# Nanobody design against a CUB domain-containing protein

The target was a CUB domain-containing protein from an Akkermansiaceae bacterium: MKKLIIAPLVFISMALSAQAQDPVKAGDDAYSMGVYYSARGFNMLPAIDGVDGRGAKVEFLIPVTAGIDYVFLAGRDEYVQDLDIYIYDESGALLIKDRRSSARAGTRFRASYTGSVKVILHIAQANGLGAWSVIVGRRGGGASVEVAKPGDPIPAKPETPAAGN

The starting nanobody, numbered sequentially along its chain, was: EVQLVESGGGLVQPGGSLRLSCVGSGRISYSMYTGWYRQAPGQEPEFLARILYFGDTNYADSVKGRFTISRDLAKSTVYLQMDYLKPEDTAVYYCNAKLLVGSKDAWGQGTQVTVSS

Backbone model:
Amino acid sequence: MKKLIIAPLVFISMALSAQAQDPVKAGDDAYSMGVYYSARGFNMLPAIDGVDGRGAKVEFLIPVTAGIDYVFLAGRDEYVQDLDIYIYDESGALLIKDRRSSARAGTRFRASYTGSVKVILHIAQANGLGAWSVIVGRRGGGASVEVAKPGDPIPAKPETPAAGN
Amino acid sequence: EVQLVESGGGLVQPGGSLRLSCVGSGRISYSMYTGWYRQAPGQEPEFLARILYFGDTNYADSVKGRFTISRDLAKSTVYLQMDYLKPEDTAVYYCNAKLLVGSKDAWGQGTQVTVSS
């Protein structure tokens, strides 16, 4: 029985297949999509990064202004095989779903109201843990008027100093 | 978890200026908004100014034209420039942020501003 030879090869193979997430690759992947939109007048903000496995859903709350175009672009490393993007309005109604069978995810939309949207990044398929990177861009607007109010902020009341002067 | 620290408060004469700073231990670019509230003793907290994820600003009517919010994303810092200060501006000033991920609020500990002749 040649189990001794098989056992070392199996351990070597498992060690060689051990994952090392590549956040640089995920960022570069998102950026490569972003070049198209930047060339078309979108202002792209710095990336938001993370590491997750299959089935993870990452929630983002993004402020939007009526009549403005937005892009939400998600890049990945080689361990993330399928990314989906869902965008919901404030009532929880689905606005946009990007479920293409490509590993990259991206969607463009024009906001129909001023407020916020919930964006779900769903890691539909991954081999273990993988890196993802999100960039968000906007075209139009830019005036410092009261365009996007954060939701209904009733902040937690700050602690008032009892002996304050 | 994001921690916020205010600085720049102090005593100033009426008509004077102060610049408050809010430094975040996390990346301020990961916030839906970062802004300023104030509270005087025995009063409800008052919203002052807010800068949103994309850089848009909101101001309370009571401070429009006198207060200016700005940020430096590389330094993870939000500023409140306060001009033409009045005795009514005397309060503890708090920095607040709402995070993009998890939708949680973070608060600073506050900095005292006193406008007195």
């Amino acid at each position: 029985m040649k189990k001794l030879i098989i056992a070392p090869l199996v351990f070597i193979s498992m060690a060689l297949s051990a994952q090392a997430q590549d956040p640089v690759k995920a960022g570069d992947d998102a950026y490569s999509m972003g070049v198209y939109y930047s060339a078309r007048g979108f202002n792209m903000l710095p990336a938001i990064d993370g590491v997750d496995g299959r089935g993870a859903k990452v929630e983002f709350l993004i402020p939007v202004t009526a009549g403005i175009d937005y892009v939400f672009l998600a890049g990945r490393d080689e361990y993330v095989q399928d990314l989906d993007i869902y965008i919901y309005d404030e009532s929880g109604a689905l606005l946009i779903k990007d479920r293409r069978s490509s590993a990259r995810a991206g969607t463009r939309f024009r906001a129909s109201y001023t407020g916020s949207v919930k964006v779900i990044l769903h890691i539909a398929q991954a081999n273990g843990l993988g890196a993802w990177s999100v960039i968000v861009g906007r075209r139009g607007g830019g005036a410092s008027v009261e365009v996007a109010k954060p939701g209904d902020p009733i902040p937690a009341k700050p602690e008032t100093p009892a002996a304050g002067n | 978890e994001v921690q916020l620290v205010e600085s720049g408060g102090g005593l100033v004469q009426p008509g004077g200026s102060l610049r408050l700073s809010c430094v975040g231990s996390g990346r301020i670019s990961y916030s839906m908004y970062t802004g300023w509230y104030r509270q005087a003793p025995g009063q409800e907290p008052e919203f002052l100014a807010r800068i949103l994820y994309f850089g848009d600003t909101n101001y309370a009517d009571s401070v429009k034209g006198r207060f200016t919010i700005s940020r430096d994303l590389a330094k993870s810092t939000v500023y409140l420039q306060m001009d033409y200060l009045k005795p009514e501006d005397t309060a503890v000033y708090y920095c607040n942020a709402k995070l993009l991920v998890g939708s949680k609020d973070a608060w600073g500990q506050g900095t005292q501003v006193t406008v007195s002749s």

Every structure and binding outcome described here was computed, and none was measured.

## CDR1 and the aromatic residues of CDR2

With the first step, Y53W+Y59W in CDR2, predicted affinity went sharply down from that of the starting design. Binder Y53 had rested against target L45, P63 and V136, while Y59 had no stable contact. The variant could not be placed reliably on the target. A bulkier ring may have crowded the patch around position 53, but this step did not separate the two replacements.

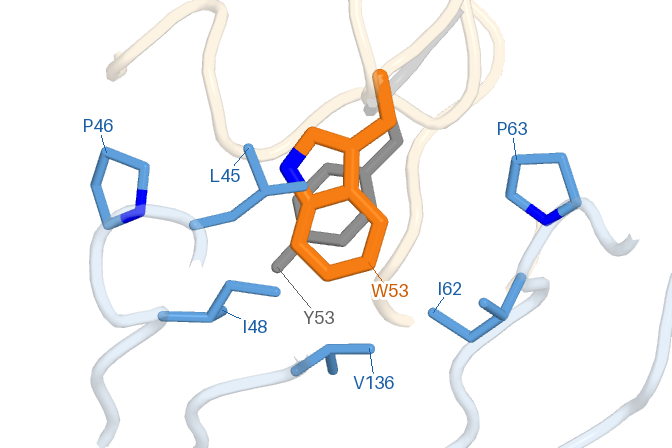
Y53W near target L45, I62, P63 and V136, with the old side chain in gray, the new one in orange and target residues in blue. Here and below, any dashes link polar atoms that lie close in one sampled model; some don't hold up in repeat predictions, and the text doesn't count them.

Taken as a pair, Y33L+Y59W appeared to disfavor predicted binding, and the starting design stayed. Binder Y33, in CDR1, had lain against target P150. Leucine kept the position nonpolar but gave up the flat ring that suits a proline partner. The variant had no dependable binding geometry, so the cause remained uncertain.

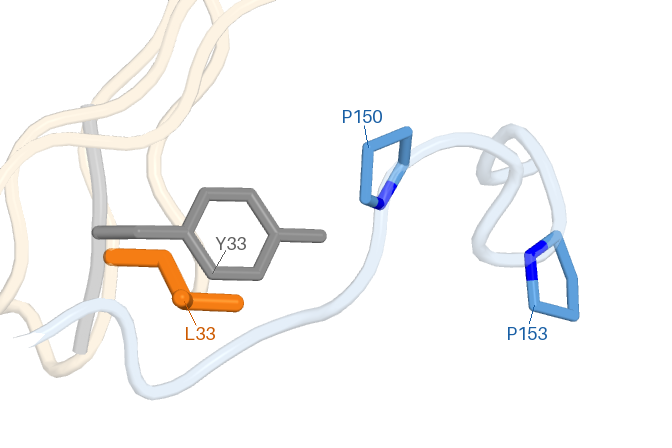
Y33L beside target P150 and P153.

For M32A+G102N versus the starting design, a large predicted advantage went to the variant, which became the best design so far. In CDR1, A32 kept methionine's contacts with target L61 and P63 but no longer reached P150. Binder Y33 also lost target P150, and binder L52 lost target A148.

In CDR3, G102 had only grazed target E59, whereas N102 formed a backbone-to-backbone hydrogen bond with it. Asparagine is less flexible than glycine and may have steadied the loop along this target strand, while alanine may have eased the fit of CDR1. Neither was tested alone, and both were carried forward.

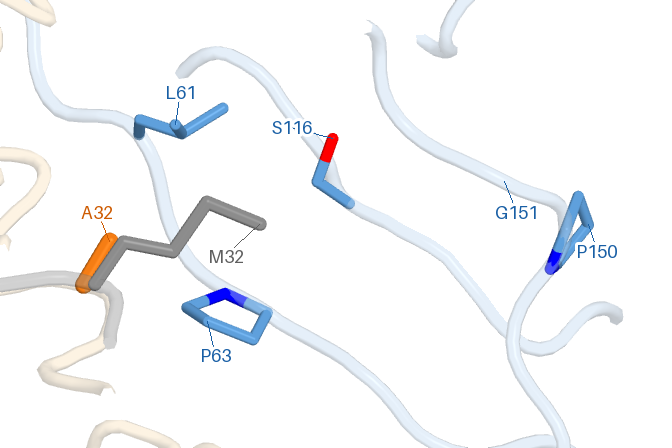
M32A with target L61, P63 and P150.

## The flank of CDR2 and the strand beside CDR3

Set against the best design so far, T57M+N96I was inferior in modelled binding. In CDR2, the backbone hydrogen bonding of position 57 moved from target V147 to S144 and E146, and binder Y59 gained contact with target V145. CDR3 position 96 only brushed target P155 with either side chain. The target loop seemed to have shifted along CDR2, but the contacts did not explain why that was worse.

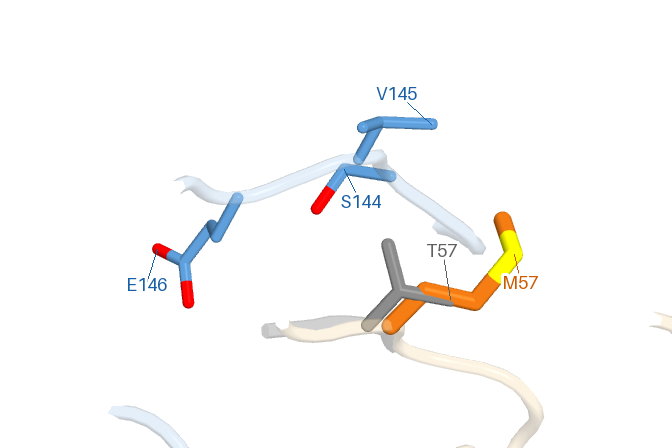
T57M alongside target S144, V145 and E146.

With L100I in CDR3, predicted affinity stayed about flat, and leucine was retained. Both residues touched target I48 and made a main-chain hydrogen bond with target L61, and isoleucine also reached F60 and I62. Elsewhere, binder D56 gained a hydrogen bond to the backbone of target V145, while framework Y37 lost target I154. Touching more of this hydrophobic patch brought no clear net benefit.

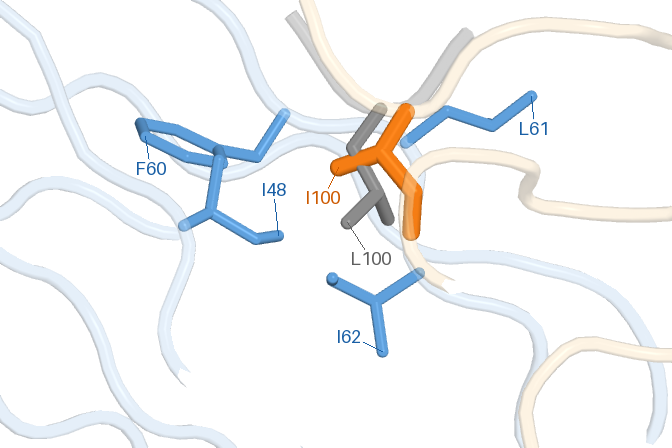
L100I among target I48, F60, L61 and I62.

Together, Y30N+N58F appeared to weaken predicted binding and were dropped. In CDR1, Y30 had leaned on target I48, but the smaller, polar asparagine only skimmed A47 and I48. In CDR2, F58 exchanged asparagine's hydrogen bond to the backbone of target V147 for broader packing from V147 to P150. Either the lost aromatic cover or the lost hydrogen bond could have outweighed that packing.

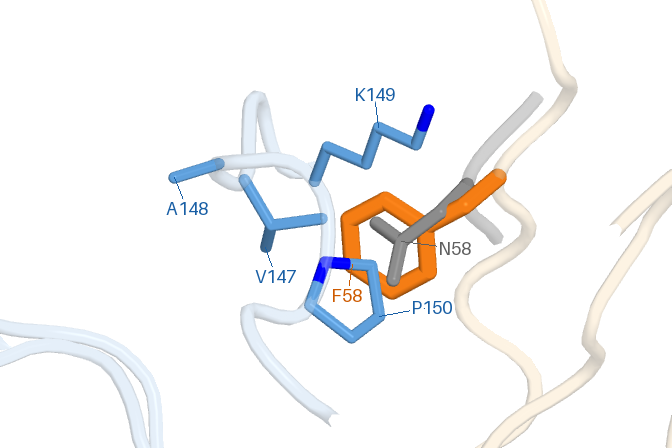
N58F against target V147, A148, K149 and P150.

Between F54L+D56S and the best design so far, the predicted advantage lay heavily with the existing design. Binder F54, in CDR2, had nestled among target L45, Y70, V136, G137 and R138, and binder D56 had formed a salt bridge with that same arginine. The replacements removed both the ring and the negative charge, and no reliable complex emerged. The two residues plausibly served as a shared anchor.

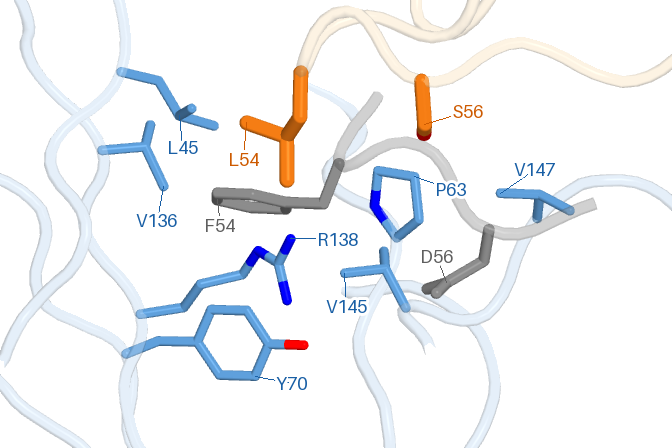
F54L+D56S with target L45, Y70, V136 and R138.

The CDR3 variant N102Y+S103N proved inferior to the best design so far in computed binding. Y102 preserved the backbone hydrogen bond with target E59 and added contact with target V58. Position 103 kept a faint contact with target E59 but lost one with L61, and binder N58 picked up target P150. These modest changes offered no clear reason for the decline.

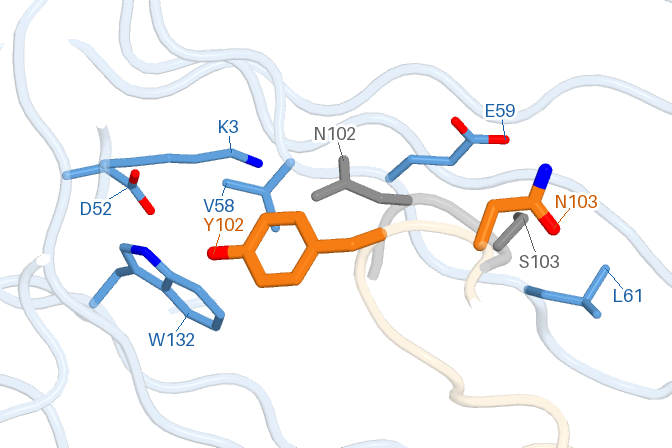
N102Y+S103N near target V58, E59, L61 and W132.

## CDR2 around the salt bridge

With D56E, predicted affinity went down, so aspartate stayed. Glutamate maintained the salt bridge to target R138, added a hydrogen bond to target T65 and touched target V147, while framework Y37 lost target P155. The charge was unchanged, which suggested that length mattered: the extra methylene may have nudged the binder out of its preferred position.

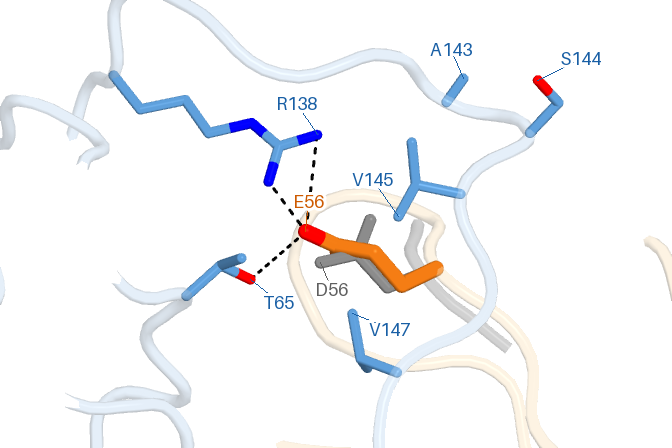
D56E with target T65, R138 and V147.

Taken on its own, Y59W appeared neutral for predicted binding and was not adopted. Tyrosine now lay against target E146, whereas tryptophan made only glancing contacts with E146, V147 and K149. Framework Y37 gained target K157. This tolerance pointed to Y53W and Y33L as the likelier causes of the earlier losses, although those steps had used the starting design.

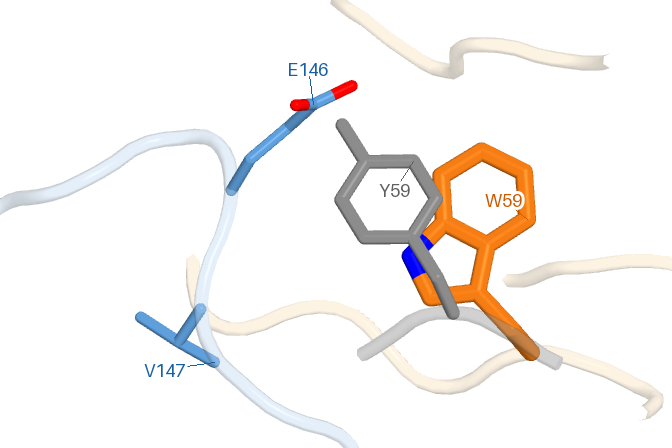
Y59W beside target E146 and V147.

For D56E+T57E versus the best design so far, the variant was at a large predicted disadvantage. E56 again bonded to target T65 and R138, but E57 lost threonine's backbone hydrogen bond with target V147 and scarcely reached that residue. Because the drop exceeded that of D56E alone, T57E probably added a cost in this pairing, perhaps by placing another negative charge near target E146.

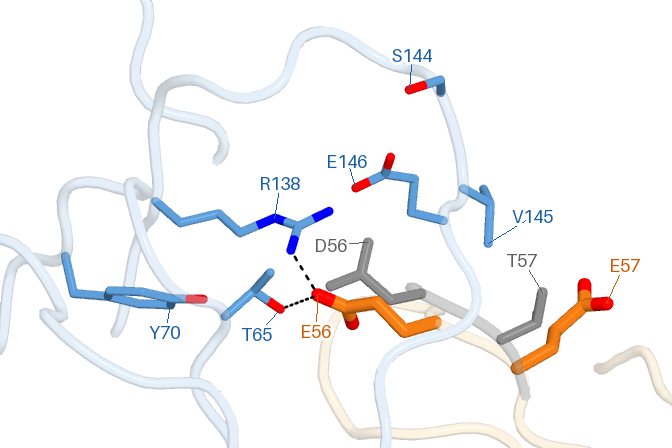
D56E+T57E near target T65, R138, V145 and E146.

Set against the best design so far, Y53L was essentially indistinguishable in modelled binding, and tyrosine was kept. Leucine held on to target L45 and P63 but fell short of V136. Position 53 therefore seemed to need a nonpolar surface of moderate size more than an aromatic ring.

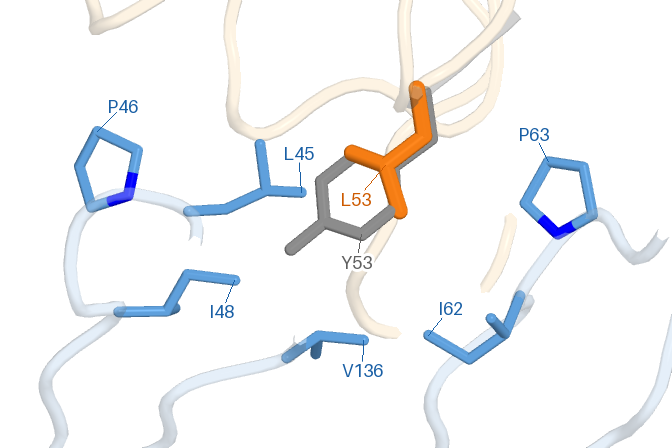
Y53L with target L45, P63 and V136.

## The hydrophobic patches under CDR3 and CDR2

With L100V, predicted affinity went up, and this variant became the best design so far. Valine retained the contact with target I48 and the backbone hydrogen bond with target L61, and it added packing against F60. Isoleucine had also reached F60 without benefit, so that contact alone was not the explanation. Valine's strand-favoring shape, combined with its smaller size, may have let CDR3 sit more comfortably.

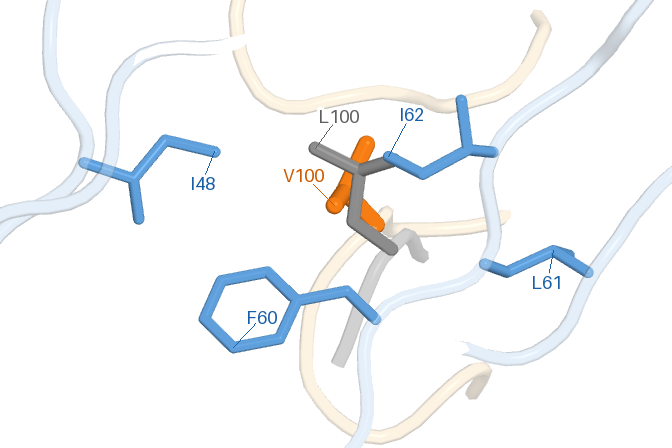
L100V among target I48, F60, L61 and I62.

By itself, F54V appeared to disfavor predicted binding strongly and was rejected. Phenylalanine had spanned target L45, Y70 and V136 through R138, and with valine the binder found no convincing placement. Since binder D56 was intact, this step isolated the importance of F54. A short, branched side chain was probably unable to fill the site.

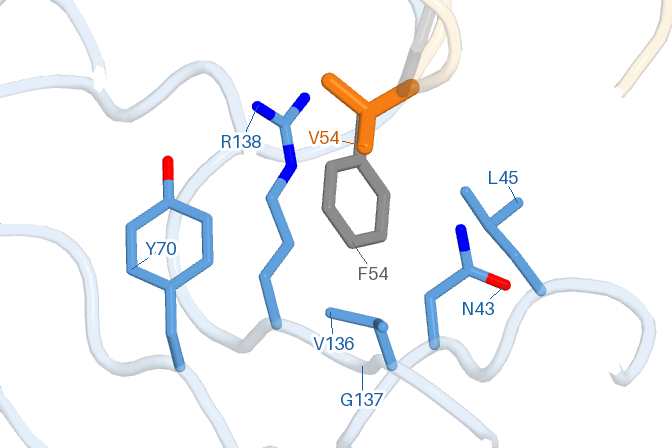
F54V laid onto the earlier design's pose, with target L45, Y70, V136 and R138.

Between V100R and the best design so far, the predicted advantage went to the existing design by a wide margin. Valine had sat against target I48 and F60 with its backbone bonded to L61, whereas the arginine variant could not be positioned with confidence. A long, charged side chain would be costly to bury there and might also disrupt the backbone pairing.

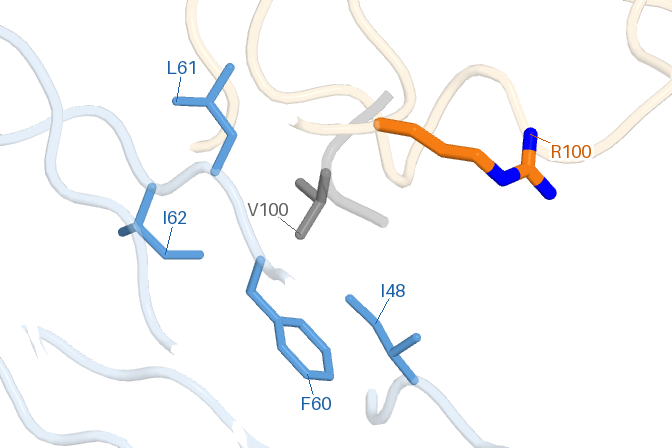
V100R superimposed on the earlier design's pose, with target I48, F60, L61 and I62.

The T57L variant was found to be about equal to the best design so far in computed binding and was not carried forward. In this background, binder T57 only grazed target V145 and E146, and leucine made no lasting contact. The changing partners of position 57 suggested that this target loop was only loosely held.

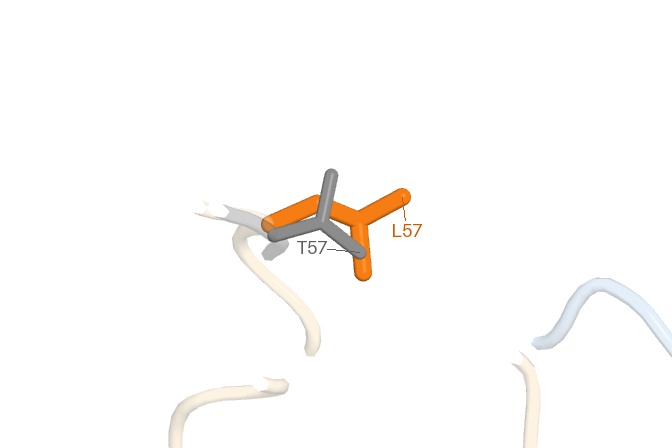
T57L, with the old binder laid onto the new pose and no target residue near enough to draw.

With N58E+V101L, predicted affinity rose, and both replacements were kept. In CDR2, position 58 remained peripheral, going from light contact with target A148 and K149 to A148 alone. In CDR3, L101 lay against target F60 as valine had, while binder Y33 newly met target L61 and P63. Leucine may have covered F60 better, or the binder may have settled closer to the strand, but the gain could not be assigned to either replacement.

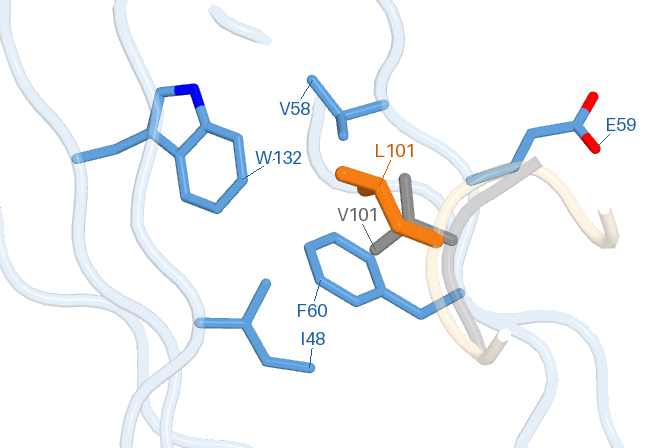
V101L near target V58, E59, F60 and W132.

In combination, F54P+D56A appeared to harm predicted binding severely, and the best design so far stood. The replacements removed the ring that had lain among target L45, Y70 and V136, along with the acid that had paired with target R138. No trustworthy complex was obtained, as with the other variants lacking F54. Proline may also have distorted the CDR2 turn.

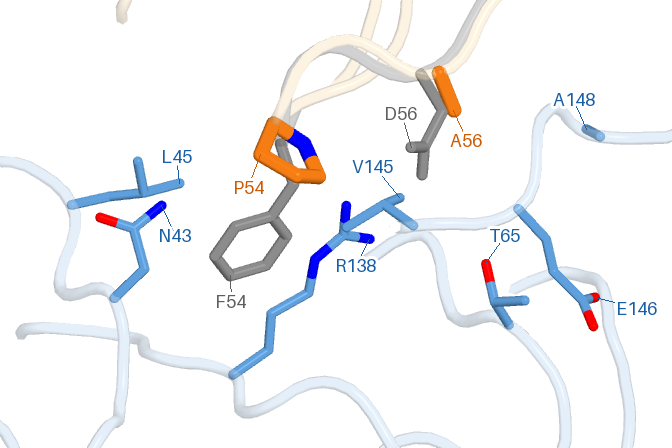
F54P+D56A laid onto the earlier design's pose, with target L45, T65 and R138.

## The interface as a whole

The best design overall carried M32A+N58E+L100V+V101L+G102N. It had a confidently modelled interface and was predicted to bind far better than the starting nanobody.

Its sequence was: EVQLVESGGGLVQPGGSLRLSCVGSGRISYSAYTGWYRQAPGQEPEFLARILYFGDTEYADSVKGRFTISRDLAKSTVYLQMDYLKPEDTAVYYCNAKLVLNSKDAWGQGTQVTVSS

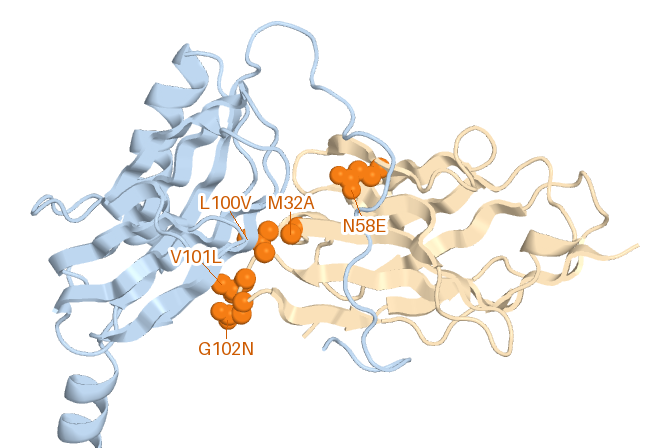
The whole final complex, with the target in pale blue, the binder in pale orange and side chains that differ from the start as orange spheres.

The predictions favored a binder that held two neighboring parts of the target. In CDR2, they favored phenylalanine at 54 against target L45, Y70 and V136 through R138, and the short acid D56 paired with target R138. Tyrosine or leucine served at binder position 53, over target L45 and P63.

In CDR3, they favored backbone pairing from positions 100 and 102 to target L61 and E59. A compact nonpolar residue did best at 100, with valine against target I48 and F60. Binder A32 with N102, and E58 with L101, were supported only as pairs. Binder Y30, A32 and Y33 completed the cover of target I48, L61 and P63, while framework Y37, P45, F47 and W107 met the target's proline-rich stretch from I154 to P161.

The predictions argued against removing the F54 ring, lengthening D56 or placing arginine at 100. Less directly, they disfavored tryptophan at 53, leucine at 33 and adjacent glutamates at 56 and 57. Larger hydrophobic residues at binder positions 57 to 59 brought no predicted gain, and additional contacts alone were a poor guide to improvement.